# Side-chain replacements in a nanobody against 4a-hydroxytetrahydrobiopterin dehydratase

The target, 4a-hydroxytetrahydrobiopterin dehydratase from Flavobacteriales: MNDWIIIKNRLVKEFIFKDFMESVKFINQVAEEAELLNHHPTLINTYNKVKVELWTHTVDEITELDYLLKEKIEKINSSLSK

The starting nanobody: DVQLVESGGGLVQAGGSLRLSCAASGFTSGIYLMYWGRQAPGKGREWVSGIDINRGTTYYASSVKGRFTISRDNAKNTLYLQMNNLKPEDTALYYCATIEVLGDSPDGHRFYWGQGTQVTVSS

A model of the two together, with the target as the first chain:
């Protein structure tokens, strides 16, 4: 459906959930993965929507670490949406 | 220091299979993430598949999902990539890589790459 796009050298995707509580649940699970990786996305939440932006701050570009986190986030989304 | 040595590449016909191996050494007590990447001639690096060593969870790029399987032999500290139903577009230098997570620094990471093993898929 919606896919990740590259905007201003960042991986960007907006996720849409049933309600606010599901979006918060997604955010919490993403945060757990980010802490384990010590790699943190930008997260913008409005009600049932969460916009995610990924890049590697230390080099100000997209690296393989961002693609790894992207796939972990997709796995979280799949488990929640089904 | 971390060293990664890939093997198992070669020339194979489309539809064929190869199994890549990555012998890893030099890990400390830190947290490490292992993955396979590839680079085709004239193209940038592409992340292919990764494994969360602690939880055993596997991850795949959409272009290889269902055809490639990543696994690890903890006893031998060896990472594998089973590649089935190979296509000419899979032709690339395949490299094993690891990311050391440095817990005390925001976004602290150290990347290690092997030299790679060539995979060439003929039509």
């Amino acid at each position: 459906m919606n896919d990740w796009i590259i905007i201003k050298n960042r991986l960007v995707k907006e996720f849409i959930f049933k309600d606010f509580m599901e979006s918060v649940k997604f955010i919490n699970q993403v945060a757990e993965e980010a802490e384990l990786l010590n790699h943190h996305p930008t997260l913008i939440n409005t009600y049932n929507k969460v916009k995610v932006e990924l890049w590697t701050h230390t080099v100000d570009e997209i690296t393989e670490l961002d693609y790894l986190l992207k796939e972990k986030i997709e796995k979280i989304n799949s488990s929640l949406s089904k | 220091d971390v060293q990664l040595v890939e093997s198992g590449g070669g020339l194979v016909q489309a539809g064929g299979s190869l199994r890549l191996s990555c012998a890893a050494s030099g890990f400390t007590s830190g947290i490490y993430l292992m993955y396979w990447g590839r680079q085709a001639p004239g193209k940038g690096r592409e992340w292919v598949s990764g494994i969360d060593i602690n939880r055993g969870t596997t991850y795949y790029a959409s272009s290889v999902k269902g055809r490639f399987t990543i696994s690890r032999d903890n006893a031998k500290n060896t990472l594998y990539l089973q590649m089935n139903n190979l296509k000419p577009e899979d032709t690339a230098l395949y490299y094993c890589a690891t990311i050391e997570v440095l817990g005390d620094s925001p976004d602290g990471h150290r990347f290690y790459w092997g030299q790679g093993t060539q995979v060439t898929v003929s039509s």

The site comprised helical target residues at E35 to L37 and between E64 and K75, plus the loop residues N38, H39 and T56 to T58. Numbering is sequential along each chain and follows no antibody scheme. All structures were computed, and every statement about binding came from a prediction, not a measurement.

Each round made one replacement in the parent, meaning the best design up to that point.

## CDR1, CDR2 and the rim of CDR3

Round 1 changed T to S at position 57 in CDR2, where the threonine only grazed target K75. Predicted affinity was about the same, so the parent stayed. The serine made no lasting target contact, which suggested that the threonine's extra methyl group had contributed little.

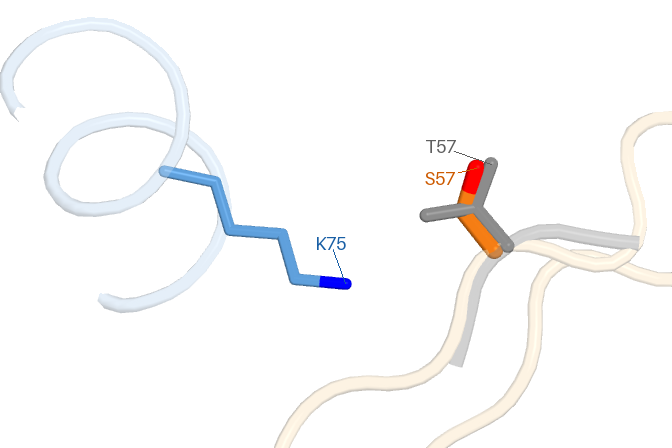
T to S at position 57 beside target K75, with the old side chain gray, the new one orange and the target blue. In every panel, a dashed line is a polar contact in that particular model; only those that persist from model to model count as bonds in the text.

Round 2 changed G to Y at position 108 in CDR3, a glycine in marginal contact with target N38. This was computed to be unfavorable and was dropped. The variant could not be placed reliably on the target, so its contacts offered no explanation.

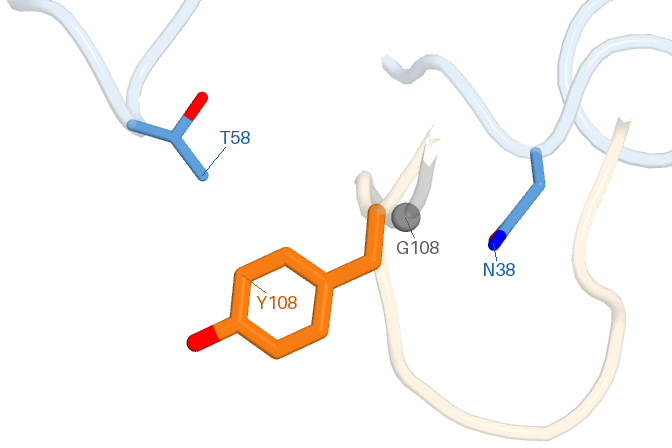
G to Y at position 108, with target N38 and T58.

Round 3 changed Y to F at position 35 in CDR1. The tyrosine lay against target E64 and hydrogen-bonded to it. There was no clear predicted gain or loss, and tyrosine was retained. Phenylalanine gave up the hydrogen bond but rested on target E64 and L68. Elsewhere, binder Y59 picked up target L68, while binder V101 lost target N38. The hydroxyl was apparently dispensable, or else the new packing made up for it.

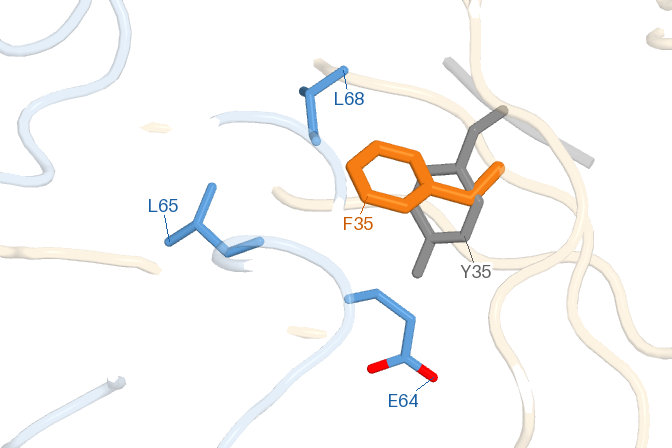
Y to F at position 35, with target E64, L65 and L68.

Round 4 changed D to N at position 52 in CDR2. The aspartate formed a salt bridge with target K72 but also sat near the negative charge of target E33. The replacement was expected to reduce affinity and was not kept. No dependable binding geometry emerged. Asparagine is nearly the same size but neutral, so the attraction to K72 may have outweighed any repulsion from E33.

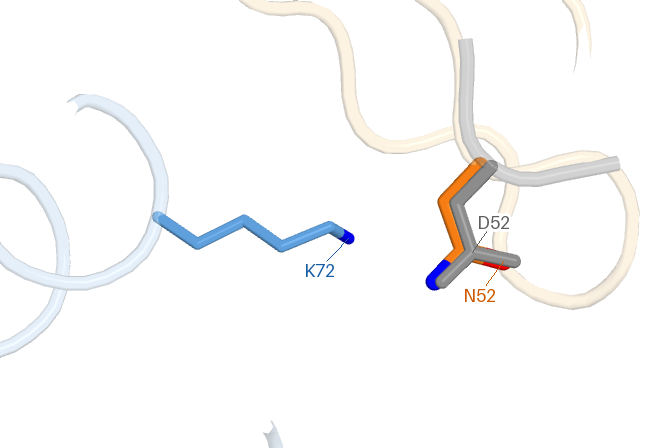
D to N at position 52 near target K72, with the variant laid onto the parent's pose.

Round 5 changed D to Q at position 52, putting a longer amide in place of the same partner of target K72. Predicted affinity was lower, and aspartate stayed. The placement was again uncertain, but the losses with both neutral amides were consistent with a need for negative charge here.

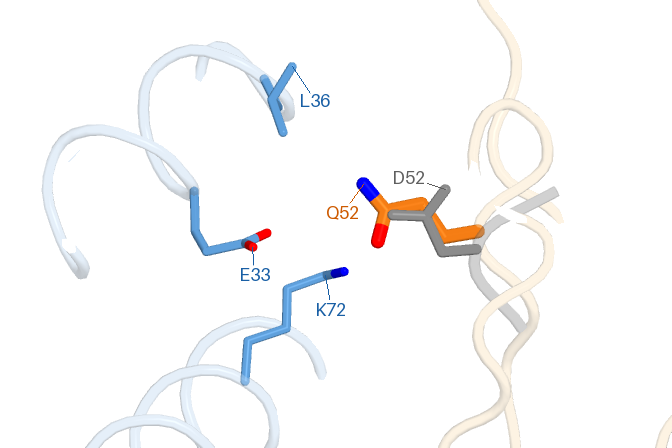
D to Q at position 52, with target E33, L36 and K72.

## The edges of the site and the loop at target N38

Round 6 changed G to R at position 103 in CDR3, where the glycine only brushed target N38. The result was a predicted gain, and this variant became the parent. The arginine lay against target L36 and hydrogen-bonded to the backbone of target E35 and L36, although binder L33 lost contact with target L37. Backbone carbonyls at the end of a helix often lack partners within it, so a long hydrogen-bond donor plausibly suited this spot.

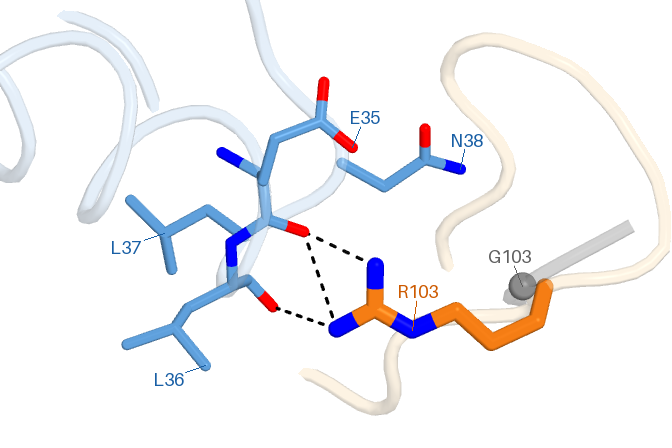
G to R at position 103, with target E35, L36, L37 and N38.

Round 7 changed T to N at position 57, whose threonine rested against target K75 in the new parent. The replacement was computed to be neutral and was not carried forward. Asparagine made only glancing contact with K75. Together with the serine result, this suggested that little depended on this side chain.

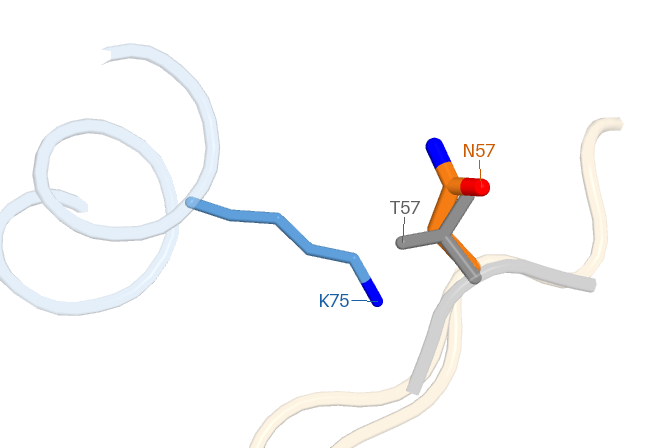
T to N at position 57, beside target K75.

Round 8 changed D to L at position 107 in CDR3. The aspartate hydrogen-bonded to target H57 and, through its own backbone, to target N38. Leucine was predicted to diminish binding and was discarded. It found no stable partner, and binder V101 and S105 also lost their contacts with target N38. A nonpolar side chain probably fitted this polar patch poorly and unsettled the surrounding loop. New packing between binder Y95 and target E64 did not compensate.

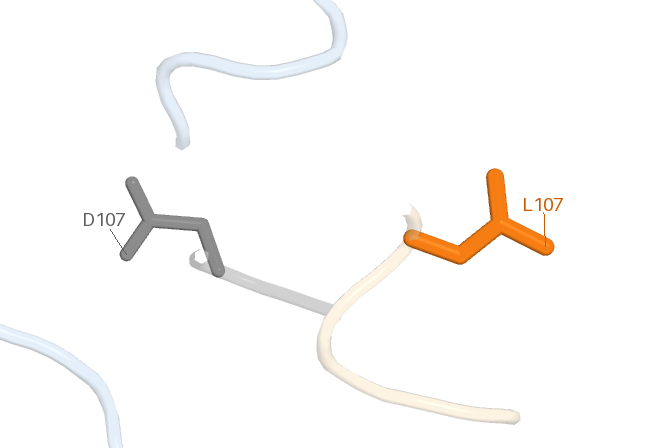
D to L at position 107, with the parent laid onto the variant's pose and no target residue near enough to draw.

Round 9 changed Y to D at position 32 in CDR1, removing a ring that leaned on target L36. Predicted affinity hardly moved, and the parent stood. The aspartate had no persistent target contact, while binder L33 regained target L37. Either the ring's contact was worth little or the restored one offset its loss.

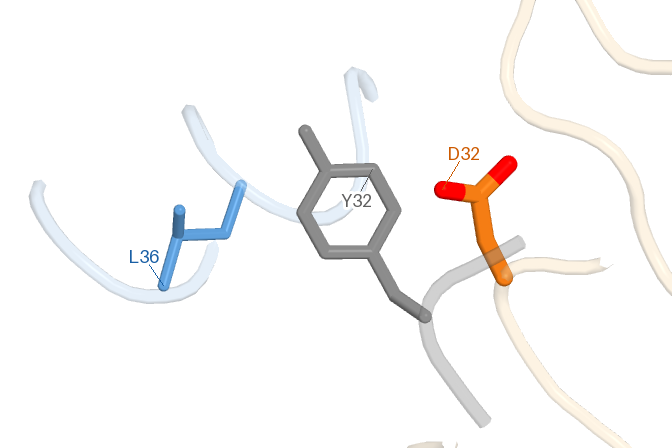
Y to D at position 32, beside target L36.

Round 10 changed G to K at position 108, where the glycine still skimmed target N38. This was expected to leave affinity much as it was, so glycine remained. Lysine likewise only skimmed N38. Binder D107 gained hydrogen bonds to target H40 and binder L33 reached target L37, without evident benefit. The position therefore did not seem to require glycine, and a flexible chain may have been easier to accommodate than the tyrosine ring tried in the earlier parent.

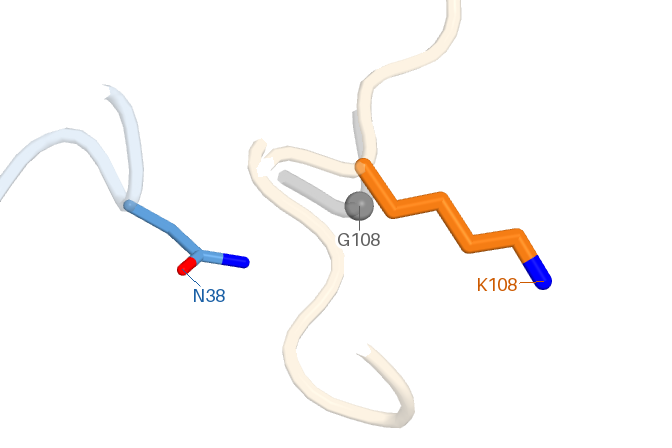
G to K at position 108, beside target N38.

Round 11 changed H to L at position 109 in CDR3. The histidine hydrogen-bonded to the backbone of target L37 and N38 and nestled against target H39 and L65. The predicted loss was large, and histidine was kept. The leucine variant had no trustworthy pose. Its side chain cannot form hydrogen bonds, so the replacement likely removed a polar anchor that had held CDR3 to the target's main chain.

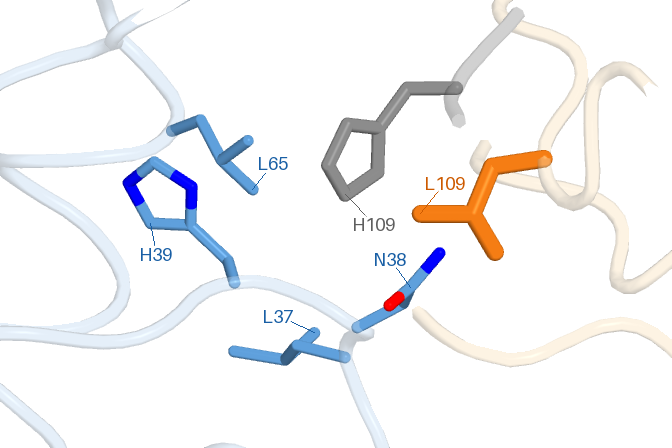
H to L at position 109 among target L37, N38, H39 and L65, with the variant laid onto the parent's pose.

Round 12 changed R to I at position 103. The arginine had contacted target L36 and hydrogen-bonded to the backbone of target E35 and L36. Predicted affinity was lower, leaving the parent in place. Isoleucine scarcely reached target N38, and the hydrogen bonds from binder Y35 to target E64 and from binder Y59 to target K72 also disappeared. Despite added contacts for binder L33 and D107, a short, branched hydrocarbon seemed a poor substitute for a long donor.

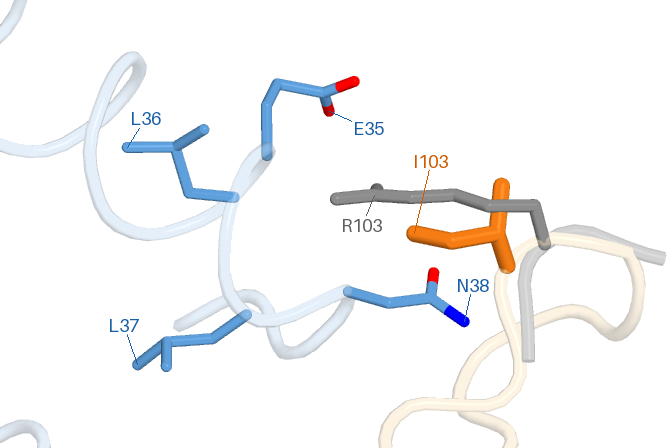
R to I at position 103, with target E35, L36, L37 and N38.

Round 13 changed R to Y at position 103, again replacing the link to target E35 and L36. The two designs were predicted to bind about equally well, and arginine stayed. Tyrosine hydrogen-bonded to the backbone of target L36 and lay against L36 and N38. This suggested that reaching the backbone with a donor mattered more than positive charge.

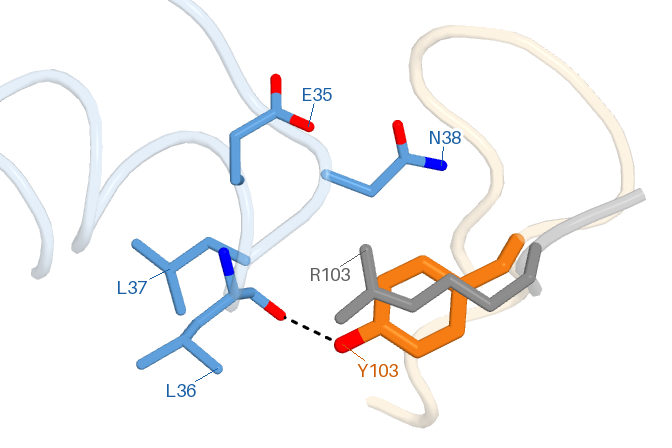
R to Y at position 103, with target E35, L36, L37 and N38.

## The target's leucine patch and neighboring E64

Round 14 changed I to F at position 99 in CDR3, where the isoleucine touched target L65. Phenylalanine was predicted to boost binding and joined R103 in the parent. Its ring spanned target L37, L65 and L68, and fuller coverage of this hydrophobic patch was the likely reason. Elsewhere, binder D107 gained a hydrogen bond to target H39, while a salt bridge between binder framework residue R45 and target E64 was lost.

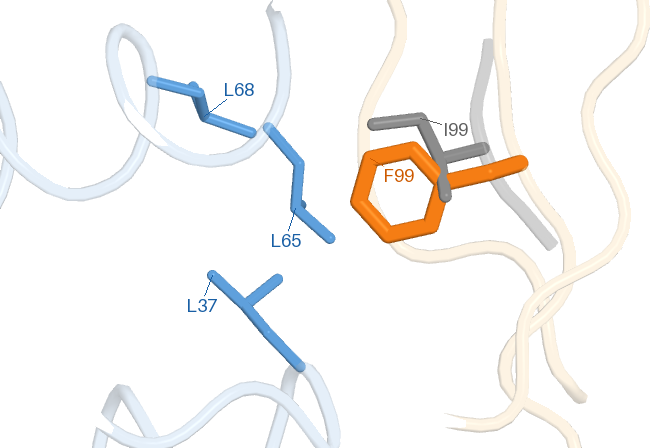
I to F at position 99, with target L37, L65 and L68.

Round 15 changed L to V at position 33 in CDR1, a leucine that sat against target L68. This was computed to be favorable, and the variant became the parent. Valine touched the same residue, so the contacts did not explain the gain. One possibility was that a smaller side chain fitted better now that binder F99 also reached L68.

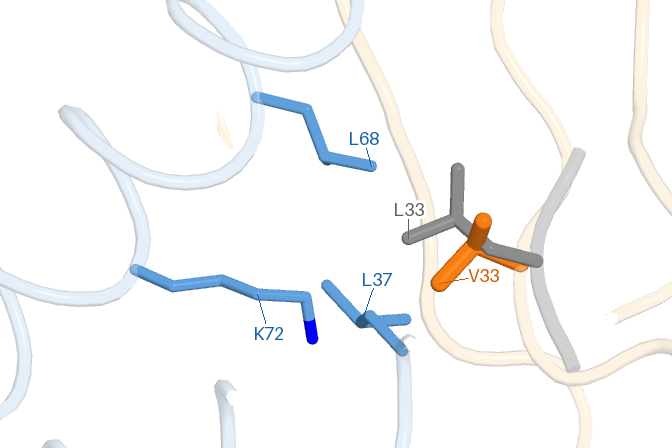
L to V at position 33, with target L37, L68 and K72.

Round 16 changed Y to R at position 35, where the tyrosine still lay against target E64 and hydrogen-bonded to it. The outcome was a predicted loss, so tyrosine remained. Arginine kept contact with E64 and formed a salt bridge with it, but binder Y95 lost its packing against that glutamate. Since phenylalanine had been tolerated, the position seemed to prefer an aromatic ring, perhaps because the salt bridge did not repay the cost of taking a charge out of water.

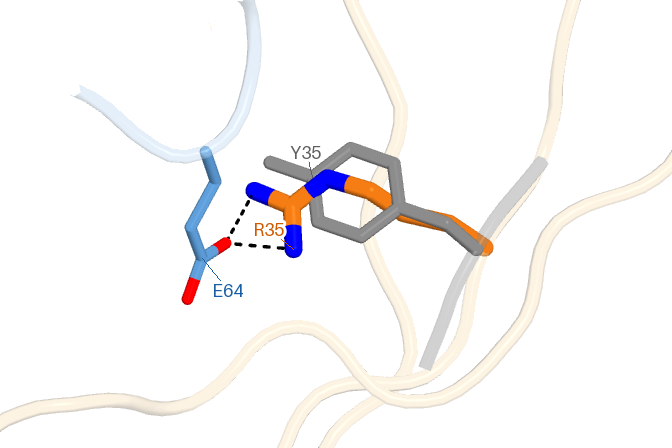
Y to R at position 35, beside target E64.

## CDR3 at the end of the target helix

Round 17 changed R to L at position 103, whose arginine still hydrogen-bonded to the backbone of target E35 and L36. Predicted affinity was far lower, and the replacement was rejected. Leucine settled against target N38 without those bonds. Binder Y32 also came off target L36, and binder D52 lay near the like charge of target E33. As with isoleucine, the missing donor was the likely cause.

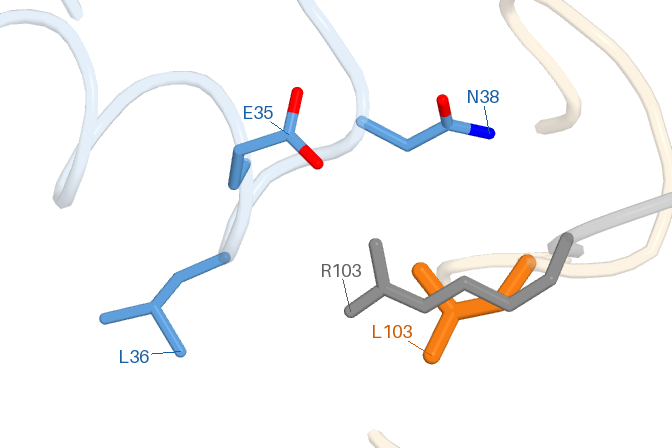
R to L at position 103, with target E35, L36 and N38.

Round 18 changed L to P at position 102 in CDR3, a residue whose backbone hydrogen-bonded to target N38. Proline was expected to reduce affinity sharply and was not adopted. The bond to N38 survived, but neighboring binder R103 lost its hold on the backbone of target E35 and L36. Binder Y32 again left target L36, and binder D52 again approached target E33. Proline's restricted backbone probably reshaped the loop and misdirected the arginine.

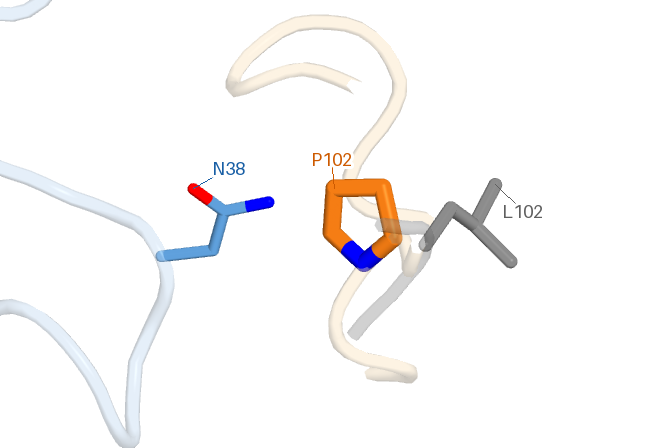
L to P at position 102, beside target N38.

## The interface as a whole

The best design overall was the one from round 15: DVQLVESGGGLVQAGGSLRLSCAASGFTSGIYVMYWGRQAPGKGREWVSGIDINRGTTYYASSVKGRFTISRDNAKNTLYLQMNNLKPEDTALYYCATFEVLRDSPDGHRFYWGQGTQVTVSS

It carried G to R at position 103, I to F at position 99 and L to V at position 33. Its predicted affinity was far higher than that of the starting nanobody, and its interface was modelled with confidence.

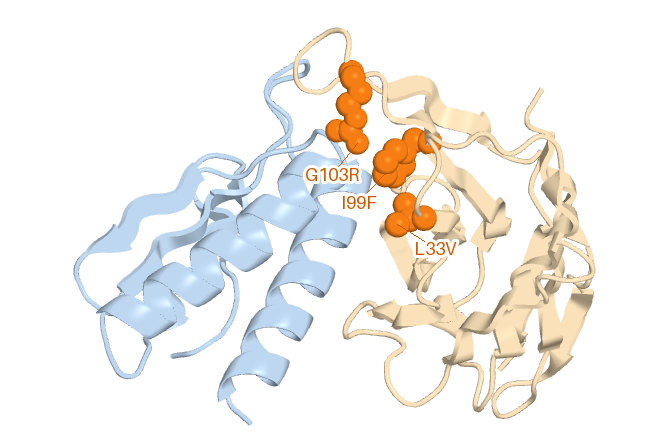
The whole final complex, with the target pale blue, the binder pale orange and the side chains that differ from the start as orange spheres.

The predictions favored covering target L37, L65 and L68 with phenylalanine at binder position 99, accompanied by the smaller valine at 33. Along the target backbone from E35 to N38, they favored hydrogen-bonding side chains: histidine at binder position 109 and a long donor, arginine or tyrosine, at 103. They also preferred aspartate at 52 opposite target K72, aspartate at 107 near the target's histidines, and an aromatic ring at 35 against target E64. Binder positions 32 and 57 tolerated the replacements tried.

The binder replacements to avoid, by the same predictions, were aliphatic side chains at 103, 107 or 109, neutral amides at 52, arginine at 35, tyrosine at 108 and proline at 102. The largest predicted losses all came from replacements that removed or displaced a CDR3 side chain hydrogen-bonded to the target's backbone.